The target is an archaeal UPF0033 domain-containing protein.

Target sequence: MSESISEDGIISLDLVGFYCPIPIHETRRLLDKSEVGTIVKVICDDPETKHDMPALCNRLNVEIIKFEEKIGEFIYTIRK

Starting nanobody, numbered sequentially along the chain: QVQLQESGGGLVQAGGSLRLSCTTSGFTLSDYDASWFRQAPGEEREFVGAISYDGSWTDYADSVKGRFTISRDNAKNTFYLQMNSLKTEDTAVYYCAALDLGLGVHIKPHYYWGQGTQVTVSS

Predicted complex (target, then binder):
């Protein structure tokens, strides 16, 4: 079975319409408030996040466990 | 009820300084990231700077780095924009904003906005 993330227990953060530097700062704020093990799904439409989101996660020592790119959207699933 | 109100705008000569204040009520400012934006006539609203809820980070648009400083006084429910070395291109309506992260499992952050204060920089 490939990795599967239950929709139950996932916090979804919708950052569509927000531009640099806001998506990174709000993702960090949510992760800072979250308990270890929380799964956060961050939905963005700013292509700068493809650079900035991995950089944030490396700095915080947390893992992007899934990345999806759809038309106009960049979706990062992060385990705290 | 949530309110943000800017003050301190006005007319200033190029090279001068102004300090804008944003007084907030109806929420606990220490829970919110605070931002300044500006909008010149016929332009889109432009990010100027932000300061985190606890003051641990700040960020600025390239056009104002080194000249503008954002700060906050959570005990007074107020945050500030110190504008130094003003240029005519800084002329705009300046808006303060507070970003509500929201609650629950489907979060859509949103800004609360002030009404705006005019800053005019003359040569």
């Amino acid at each position: 079975m490939s990795e599967s993330i239950s929709e139950d227990g996932i916090i979804s953060l919708d950052l569509v319409g927000f531009y640099c530097p806001i998506p990174i700062h709000e993702t960090r704020r949510l992760l800072d408030k979250s308990e270890v093990g929380t799964i956060v799904k961050v939905i963005c439409d700013d292509p700068e996040t493809k650079h900035d989101m991995p950089a944030l996660c490396n700095r915080l020592n947390v893992e992007i466990i899934k990345f999806e790119e759809k038309i106009g959207e960049f979706i990062y699933t992060i385990r705290k | 009820q949530v309110q943000l109100q800017e003050s301190g705008g006005g007319l200033v000569q190029a090279g001068g300084s102004l300090r804008l204040s944003c007084t907030t009520s109806g929420f606990t400012l220490s829970d919110y990231d605070a931002s300044w934006f500006r909008q010149a006539p016929g332009e889109e609203r432009e990010f100027v700077g932000a300061i985190s809820y606890d003051g641990s980070w700040t960020d600025y648009a390239d056009s104002v780095k080194g000249r503008f400083t954002i700060s906050r006084d959570n005990a007074k429910n107020t945050f500030y924009l110190q504008m130094n070395s003003l240029k005519t291109e800084d002329t705009a309506v300046y808006y303060c904003a507070a970003l509500d992260l929201g609650l629950g499992v489907h979060i859509k952050p949103h800004y609360y906005w002030g009404q705006g204060t005019q800053v005019t920089v003359s040569s």

All structures and outcomes described here were computed, not measured in an experiment.

## Trial 1: I107Y/K108D

The first changes fell in the binder's CDR3 loop. I107 lay against target I11, L13 and L30 and made backbone hydrogen bonds with S12 and D14, while K108 formed a salt bridge with target D14 and a hydrogen bond to the V16 backbone. The variant was a far poorer predicted binder and could not be placed reliably on the target. Aspartate may have repelled D14, although this trial could not separate the two changes.

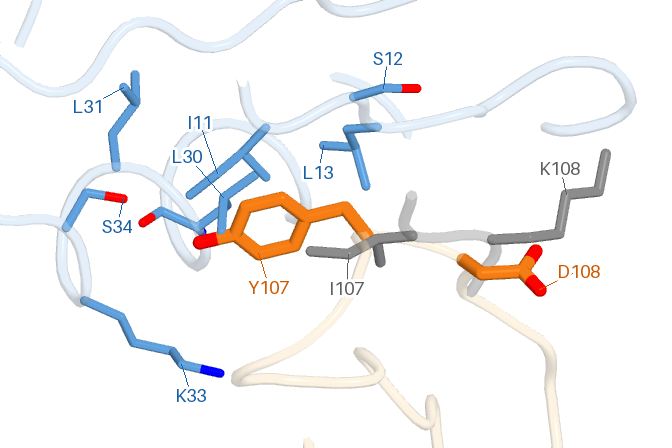
I107Y/K108D overlaid on the earlier pose, with old side chains gray, new ones orange and target residues, including I11, L13 and L30, blue. Dashes in these pictures mark polar contacts in a single prediction; the description keeps to bonds found in a majority of the models.

## Trial 2: H106N

H106, also in CDR3, only grazed target S12. With asparagine there, predicted affinity was essentially unchanged, and the starting design remained the incumbent. N106 touched S12 just as lightly, suggesting that neither side chain contributed much.

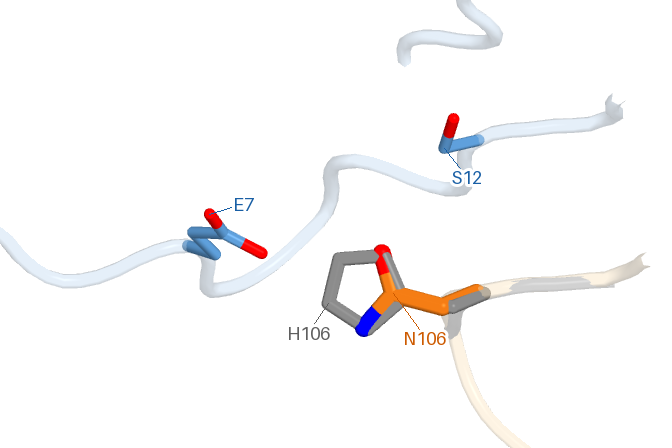
H106N beside target E7 and S12.

## Trial 3: D59M/L101Q

D59 in CDR2 rested on target P21, and L101 in CDR3 on target R29 and L30. The pair of changes was predicted to be severely damaging. No dependable bound structure emerged, so contacts could not show which change was responsible.

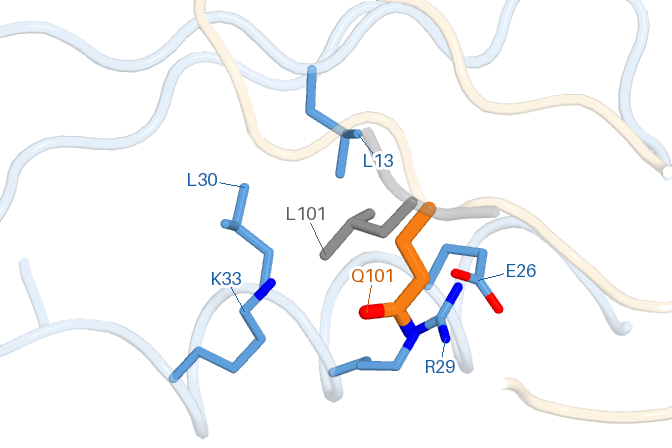
L101Q overlaid on the earlier pose, near target R29 and L30.

## Trial 4: V105P/I107Y

I107Y returned with a change at binder V105, whose backbone was hydrogen-bonded to that of target S12. I107 still sat against target I11, L13 and L30. This combination was predicted to bind better and became the incumbent.

P105 kept the backbone bond and added packing against target I11, and Y107 preserved the isoleucine's contacts. Elsewhere, binder L101 eased away from target L30, and binder K108 lost its salt bridge and hydrogen bond. Proline may have stiffened the loop along the target strand while tyrosine covered the hydrophobic patch, but neither can take sole credit. Since tyrosine could be accommodated, K108D became the likelier culprit in trial 1.

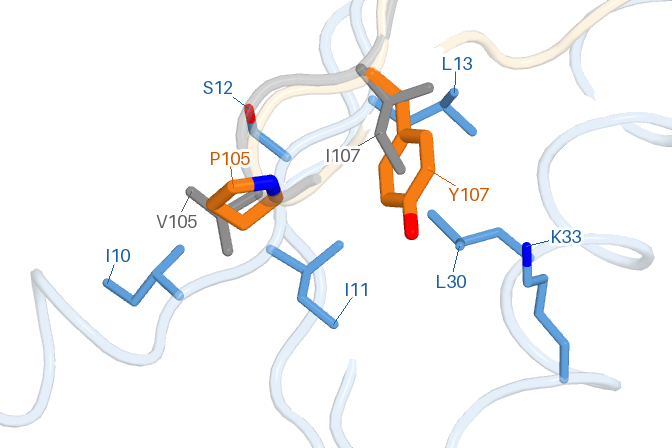
V105P/I107Y against target I11, S12, L13 and L30.

## Trial 5: Y53W/Y107W

Two binder tyrosines became tryptophans: Y53 in CDR2, which leaned on target R29, and Y107, which covered target I11, L13 and L30. Predicted affinity was much lower, and the binding arrangement was uncertain. The larger ring may have been too bulky at either site.

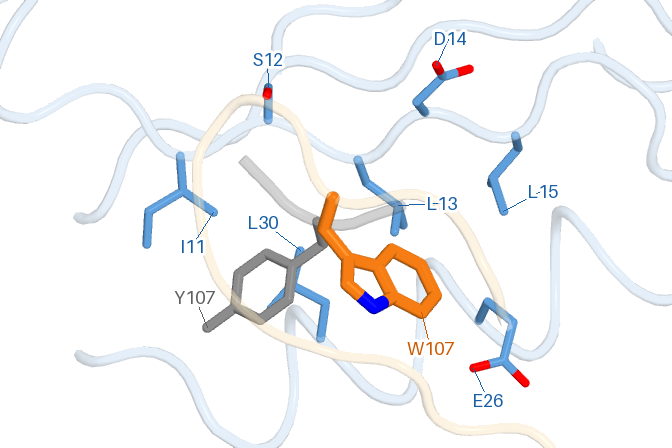
Y107W overlaid on the earlier pose, near target I11, L13 and L30.

## Trial 6: L99Q

L99 in CDR3 nestled against target F18 and E26, with a backbone hydrogen bond to R29. Glutamine alone made a far poorer predicted binder, with no trustworthy model of the complex. A polar amide was probably a poor substitute for leucine beside the aromatic ring of F18.

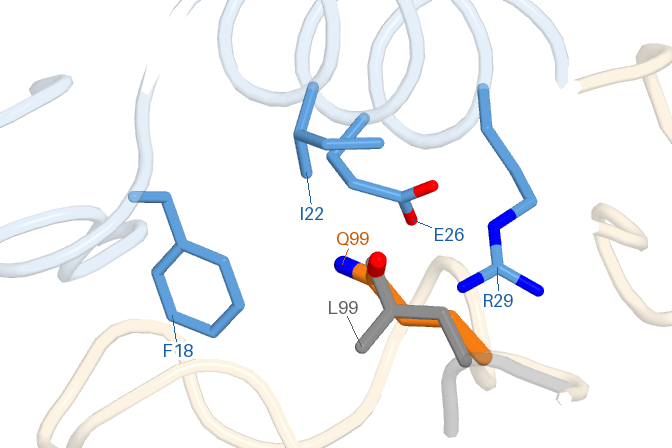
L99Q overlaid on the earlier pose, near target F18, E26 and R29.

## Trial 7: L101R

In the incumbent, L101 only brushed target L13, E26, R29, L30 and K33. The arginine variant was predicted to bind much worse, and its placement was unclear. A longer, positive side chain may have been crowded there, or repelled by R29 and K33. Light contact did not mean that a position was free to change.

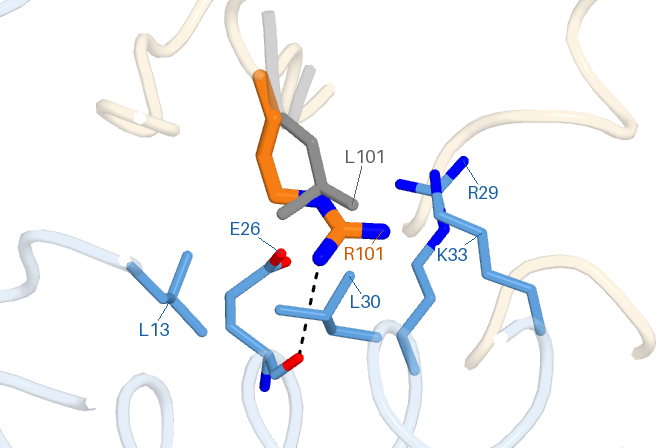
L101R among target E26, R29, L30 and K33.

## Trial 8: K108P/P109I

These changes moved a CDR3 proline one position earlier. K108 had lain against target D14, and P109 against target L13 and L15. The shift was predicted to be highly damaging and yielded no reliable complex. Because proline restricts the backbone, moving it may have distorted the segment paired with the target strand, though either lost side chain could also have mattered.

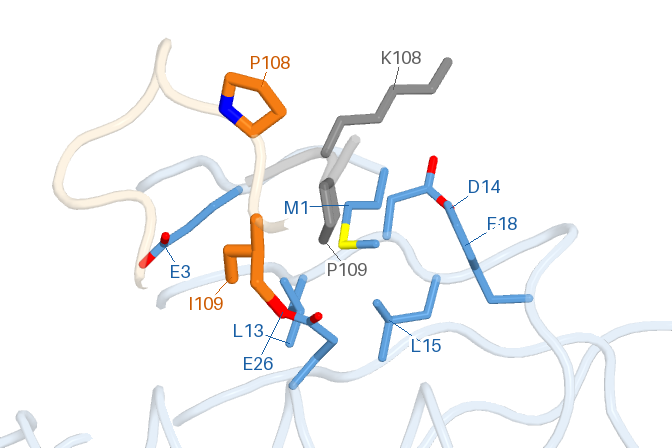
K108P/P109I near target L13, D14 and L15.

## Trial 9: P109Y

Binder P109, seated on target L13 and L15, was next changed alone. Predicted affinity was far lower with tyrosine, and no convincing pose was found. The site may need proline's compact shape, its backbone constraint, or both.

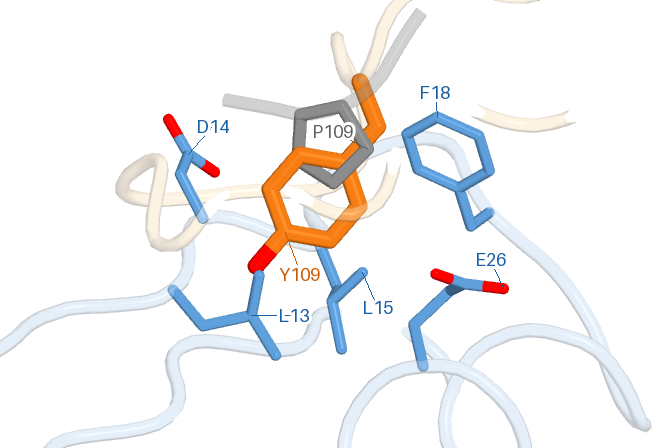
P109Y overlaid on the earlier pose, near target L13, L15 and F18.

## Trial 10: K108N

Binder K108, lying along target D14, was exchanged for the shorter, neutral asparagine. The result was a poorer predicted binder, though the loss was less drastic than in the preceding trials. N108 scarcely reached D14. Lysine's length or charge therefore seemed useful even without a salt bridge.

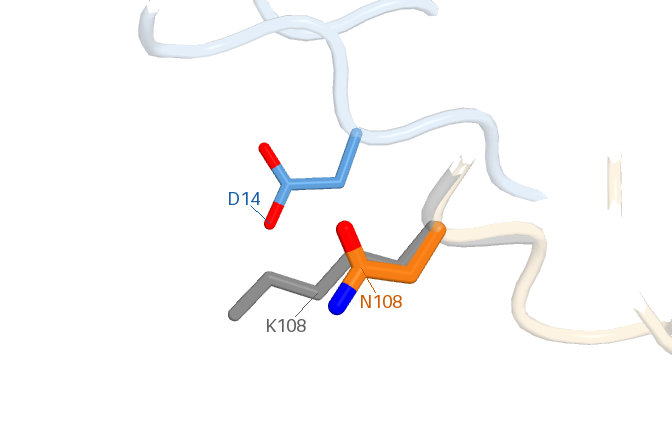
K108N beside target D14.

## Trial 11: Y53E/P109W

Glutamate replaced binder Y53, which contacted target R29, and tryptophan replaced binder P109, which contacted target L13 and L15. The variant was predicted to bind far worse and lacked a well-defined bound position. Given trial 9, losing proline could have sufficed, leaving the effect of glutamate near R29 unknown.

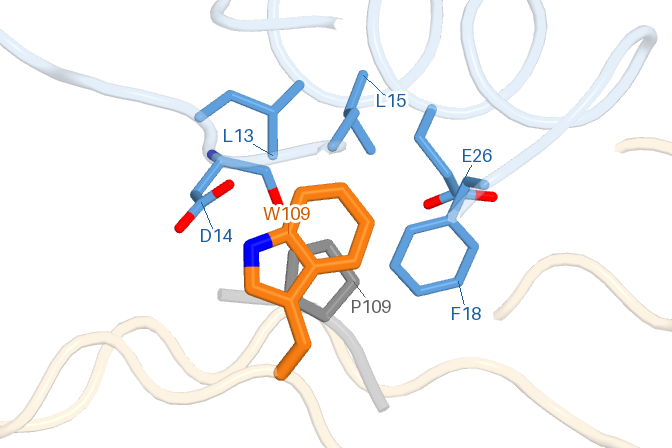
P109W overlaid on the earlier pose, near target L13, L15 and F18.

## Trial 12: L101F/K108R

Both CDR3 changes enlarged a side chain while keeping its character. L101 skimmed the target helix around R29 and L30, and K108 touched target D14. Together they were predicted to be strongly damaging, and the new contacts could not be trusted. Added bulk at either position was a plausible cause.

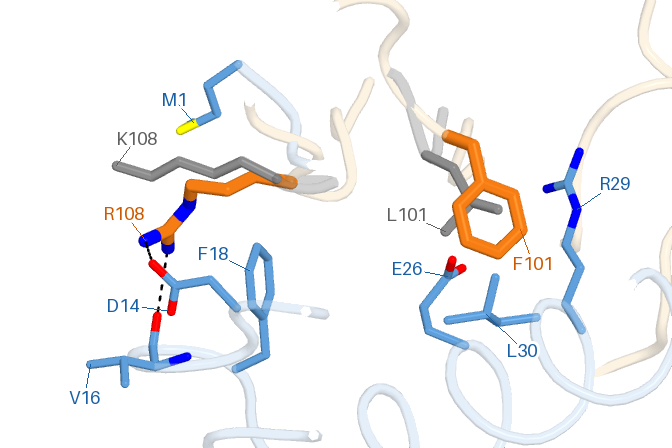
L101F/K108R near target D14, F18, R29 and L30.

## Trial 13: Y53V/D59S

Here two CDR2 residues shrank: Y53, against target R29, and D59, against target P21. Predicted affinity was sharply lower, with no clear docking arrangement. The shorter side chains may have fallen short of their partners, but neither was tested alone.

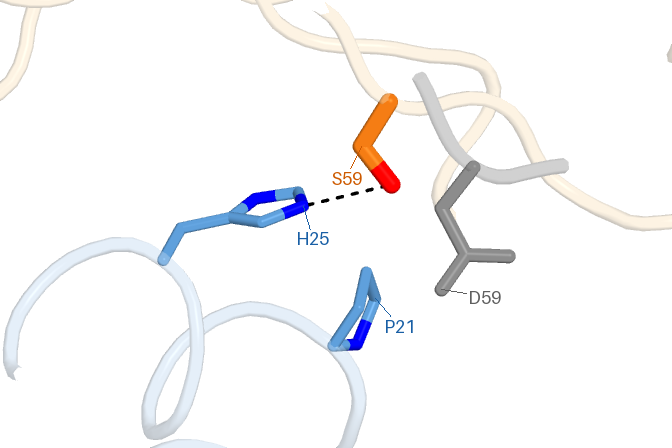
D59S beside target P21 and H25.

## Trial 14: D33L/L99K

D33 in CDR1 sat near the like charge of target E26, but in the incumbent it also formed a salt bridge with target R29. Binder L99 lay against target F18 and E26. Replacing both gave a much poorer predicted binder that could not be positioned with confidence. Lysine, like glutamine earlier, probably suited the surface of F18 badly, and removing the salt bridge may have added to the cost.

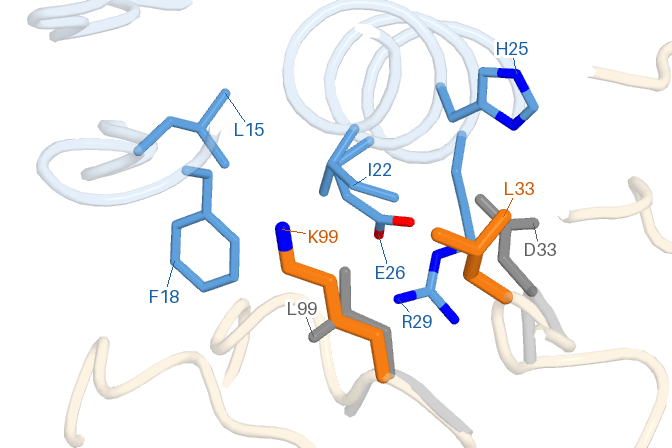
D33L/L99K overlaid on the earlier pose, near target F18, E26 and R29.

## Trial 15: A50R/D59Y

In CDR2, A50 made only glancing contact with target H25, while D59 met target P21. With larger residues at both, the nanobody was predicted to bind much worse, and its pose was unresolved. Crowding was one possible reason. Every variant that changed D59 fared badly, but each carried another change too.

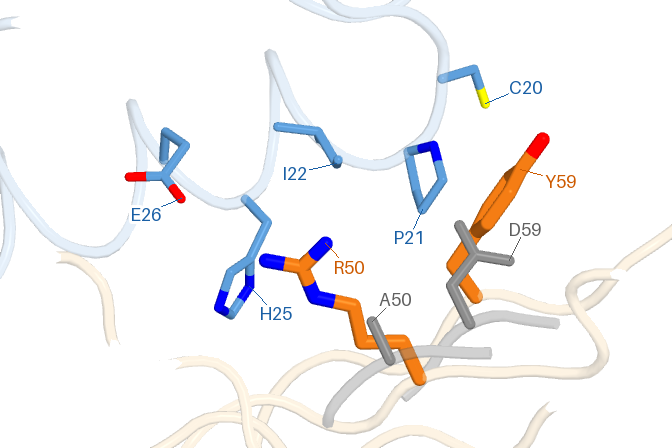
A50R/D59Y near target P21, I22 and H25.

## Trial 16: P109L

Leucine offered a hydrophobic, non-aromatic replacement for binder P109 against target L13 and L15. It was predicted to be very damaging, again without a credible complex. Isoleucine, tyrosine, tryptophan and leucine had now all fared badly here, alone or in pairs, suggesting that proline's geometry mattered more than hydrophobicity.

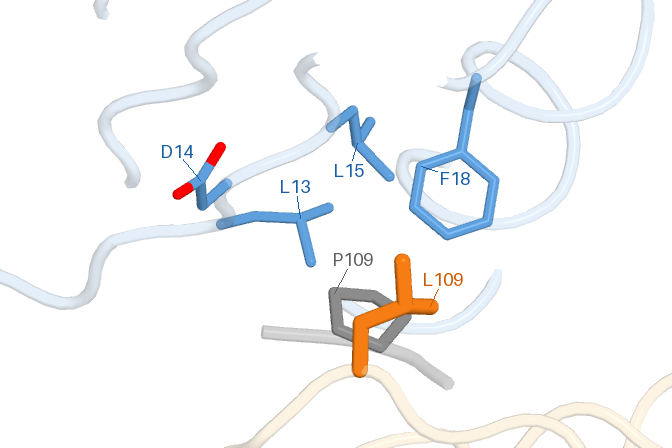
P109L overlaid on the earlier pose, near target L13 and L15.

## Trial 17: L103I

L103 in CDR3, which had no consistent contact with the target, was changed to its isomer isoleucine. Predicted affinity was far higher, and this variant became the incumbent. I103 had no consistent target contact either, so its contacts did not explain the gain. Branching closer to the backbone might have favored a loop shape suited to binding, but that is conjecture.

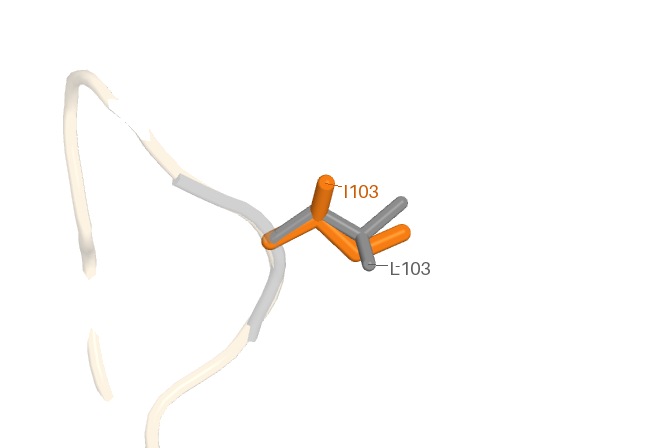
L103I, with no target residue close enough to be drawn.

## Trial 18: K108R

In the new incumbent, K108 still rested against target D14, and this time arginine was introduced alone. The variant was predicted to bind far worse.

Locally it looked attractive: R108 formed a salt bridge with target D14, hydrogen-bonded to the backbones of D14 and V16, and packed against D14 and F18. Binder L101 also regained target L30. However, binder D33 lost its salt bridge to target R29, binder D59 its hydrogen bond to target H25, and binder L99 its packing on target F18. Arginine may have won its contacts by shifting the binder away from more valuable ones.

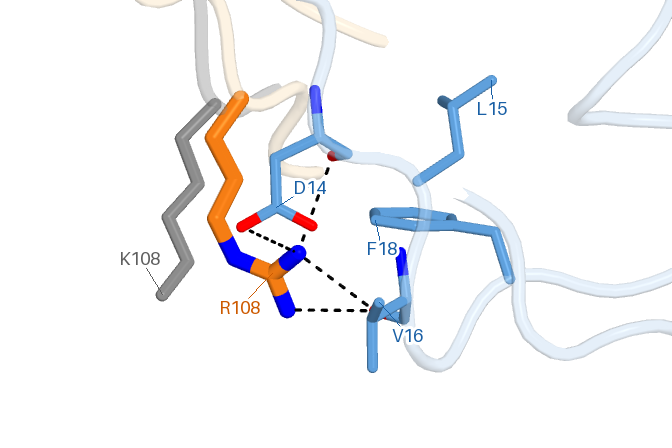
K108R beside target D14, V16 and F18.

## The final design

The best design came from trial 17. It carried L103I/V105P/I107Y and was a far better predicted binder than the starting nanobody.

Final sequence: QVQLQESGGGLVQAGGSLRLSCTTSGFTLSDYDASWFRQAPGEEREFVGAISYDGSWTDYADSVKGRFTISRDNAKNTFYLQMNSLKTEDTAVYYCAALDLGIGPHYKPHYYWGQGTQVTVSS

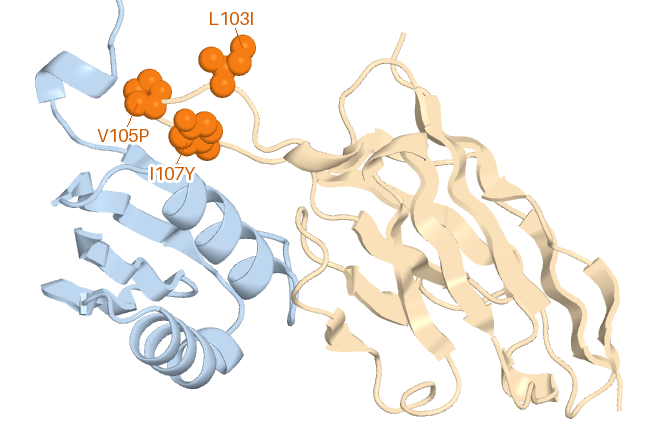
The final complex, with the target pale blue, the binder pale orange and the L103I/V105P/I107Y side chains as orange spheres.

## What this target wants from a binder

The predictions favored a CDR3 that paired its backbone with target S12 and D14 and covered the neighboring hydrophobic surface. In the binder, that meant P105 and Y107 together over target I11, L13 and L30, proline at 109 against target L13 and L15, and nonpolar leucine at 99 beside target F18. Leucine was preferred at binder position 101, lysine at 108, and isoleucine at 103 despite its lack of steady contact.

Around the target helix, the favored design used aromatic and polar side chains. Binder Y53 and D33 engaged target R29, and binder D59 met target P21 and H25. Other modelled contacts went untested: binder W57 spread across target I24, H25, R28, L56 and R59, binder S52, D54 and S56 bonded to target R28, and binder F47 and Y111 lay on target P21 and F18, respectively.

The predictions argued against polar or charged residues at binder position 99, larger ones at 101, and every replacement tried for K108 or P109. Changes at binder positions 33, 50, 53 and 59, and tryptophan at 107, were disfavored only in pairs, so that evidence was weaker. Preserving the whole interface appeared to count for more than adding contacts at a single residue.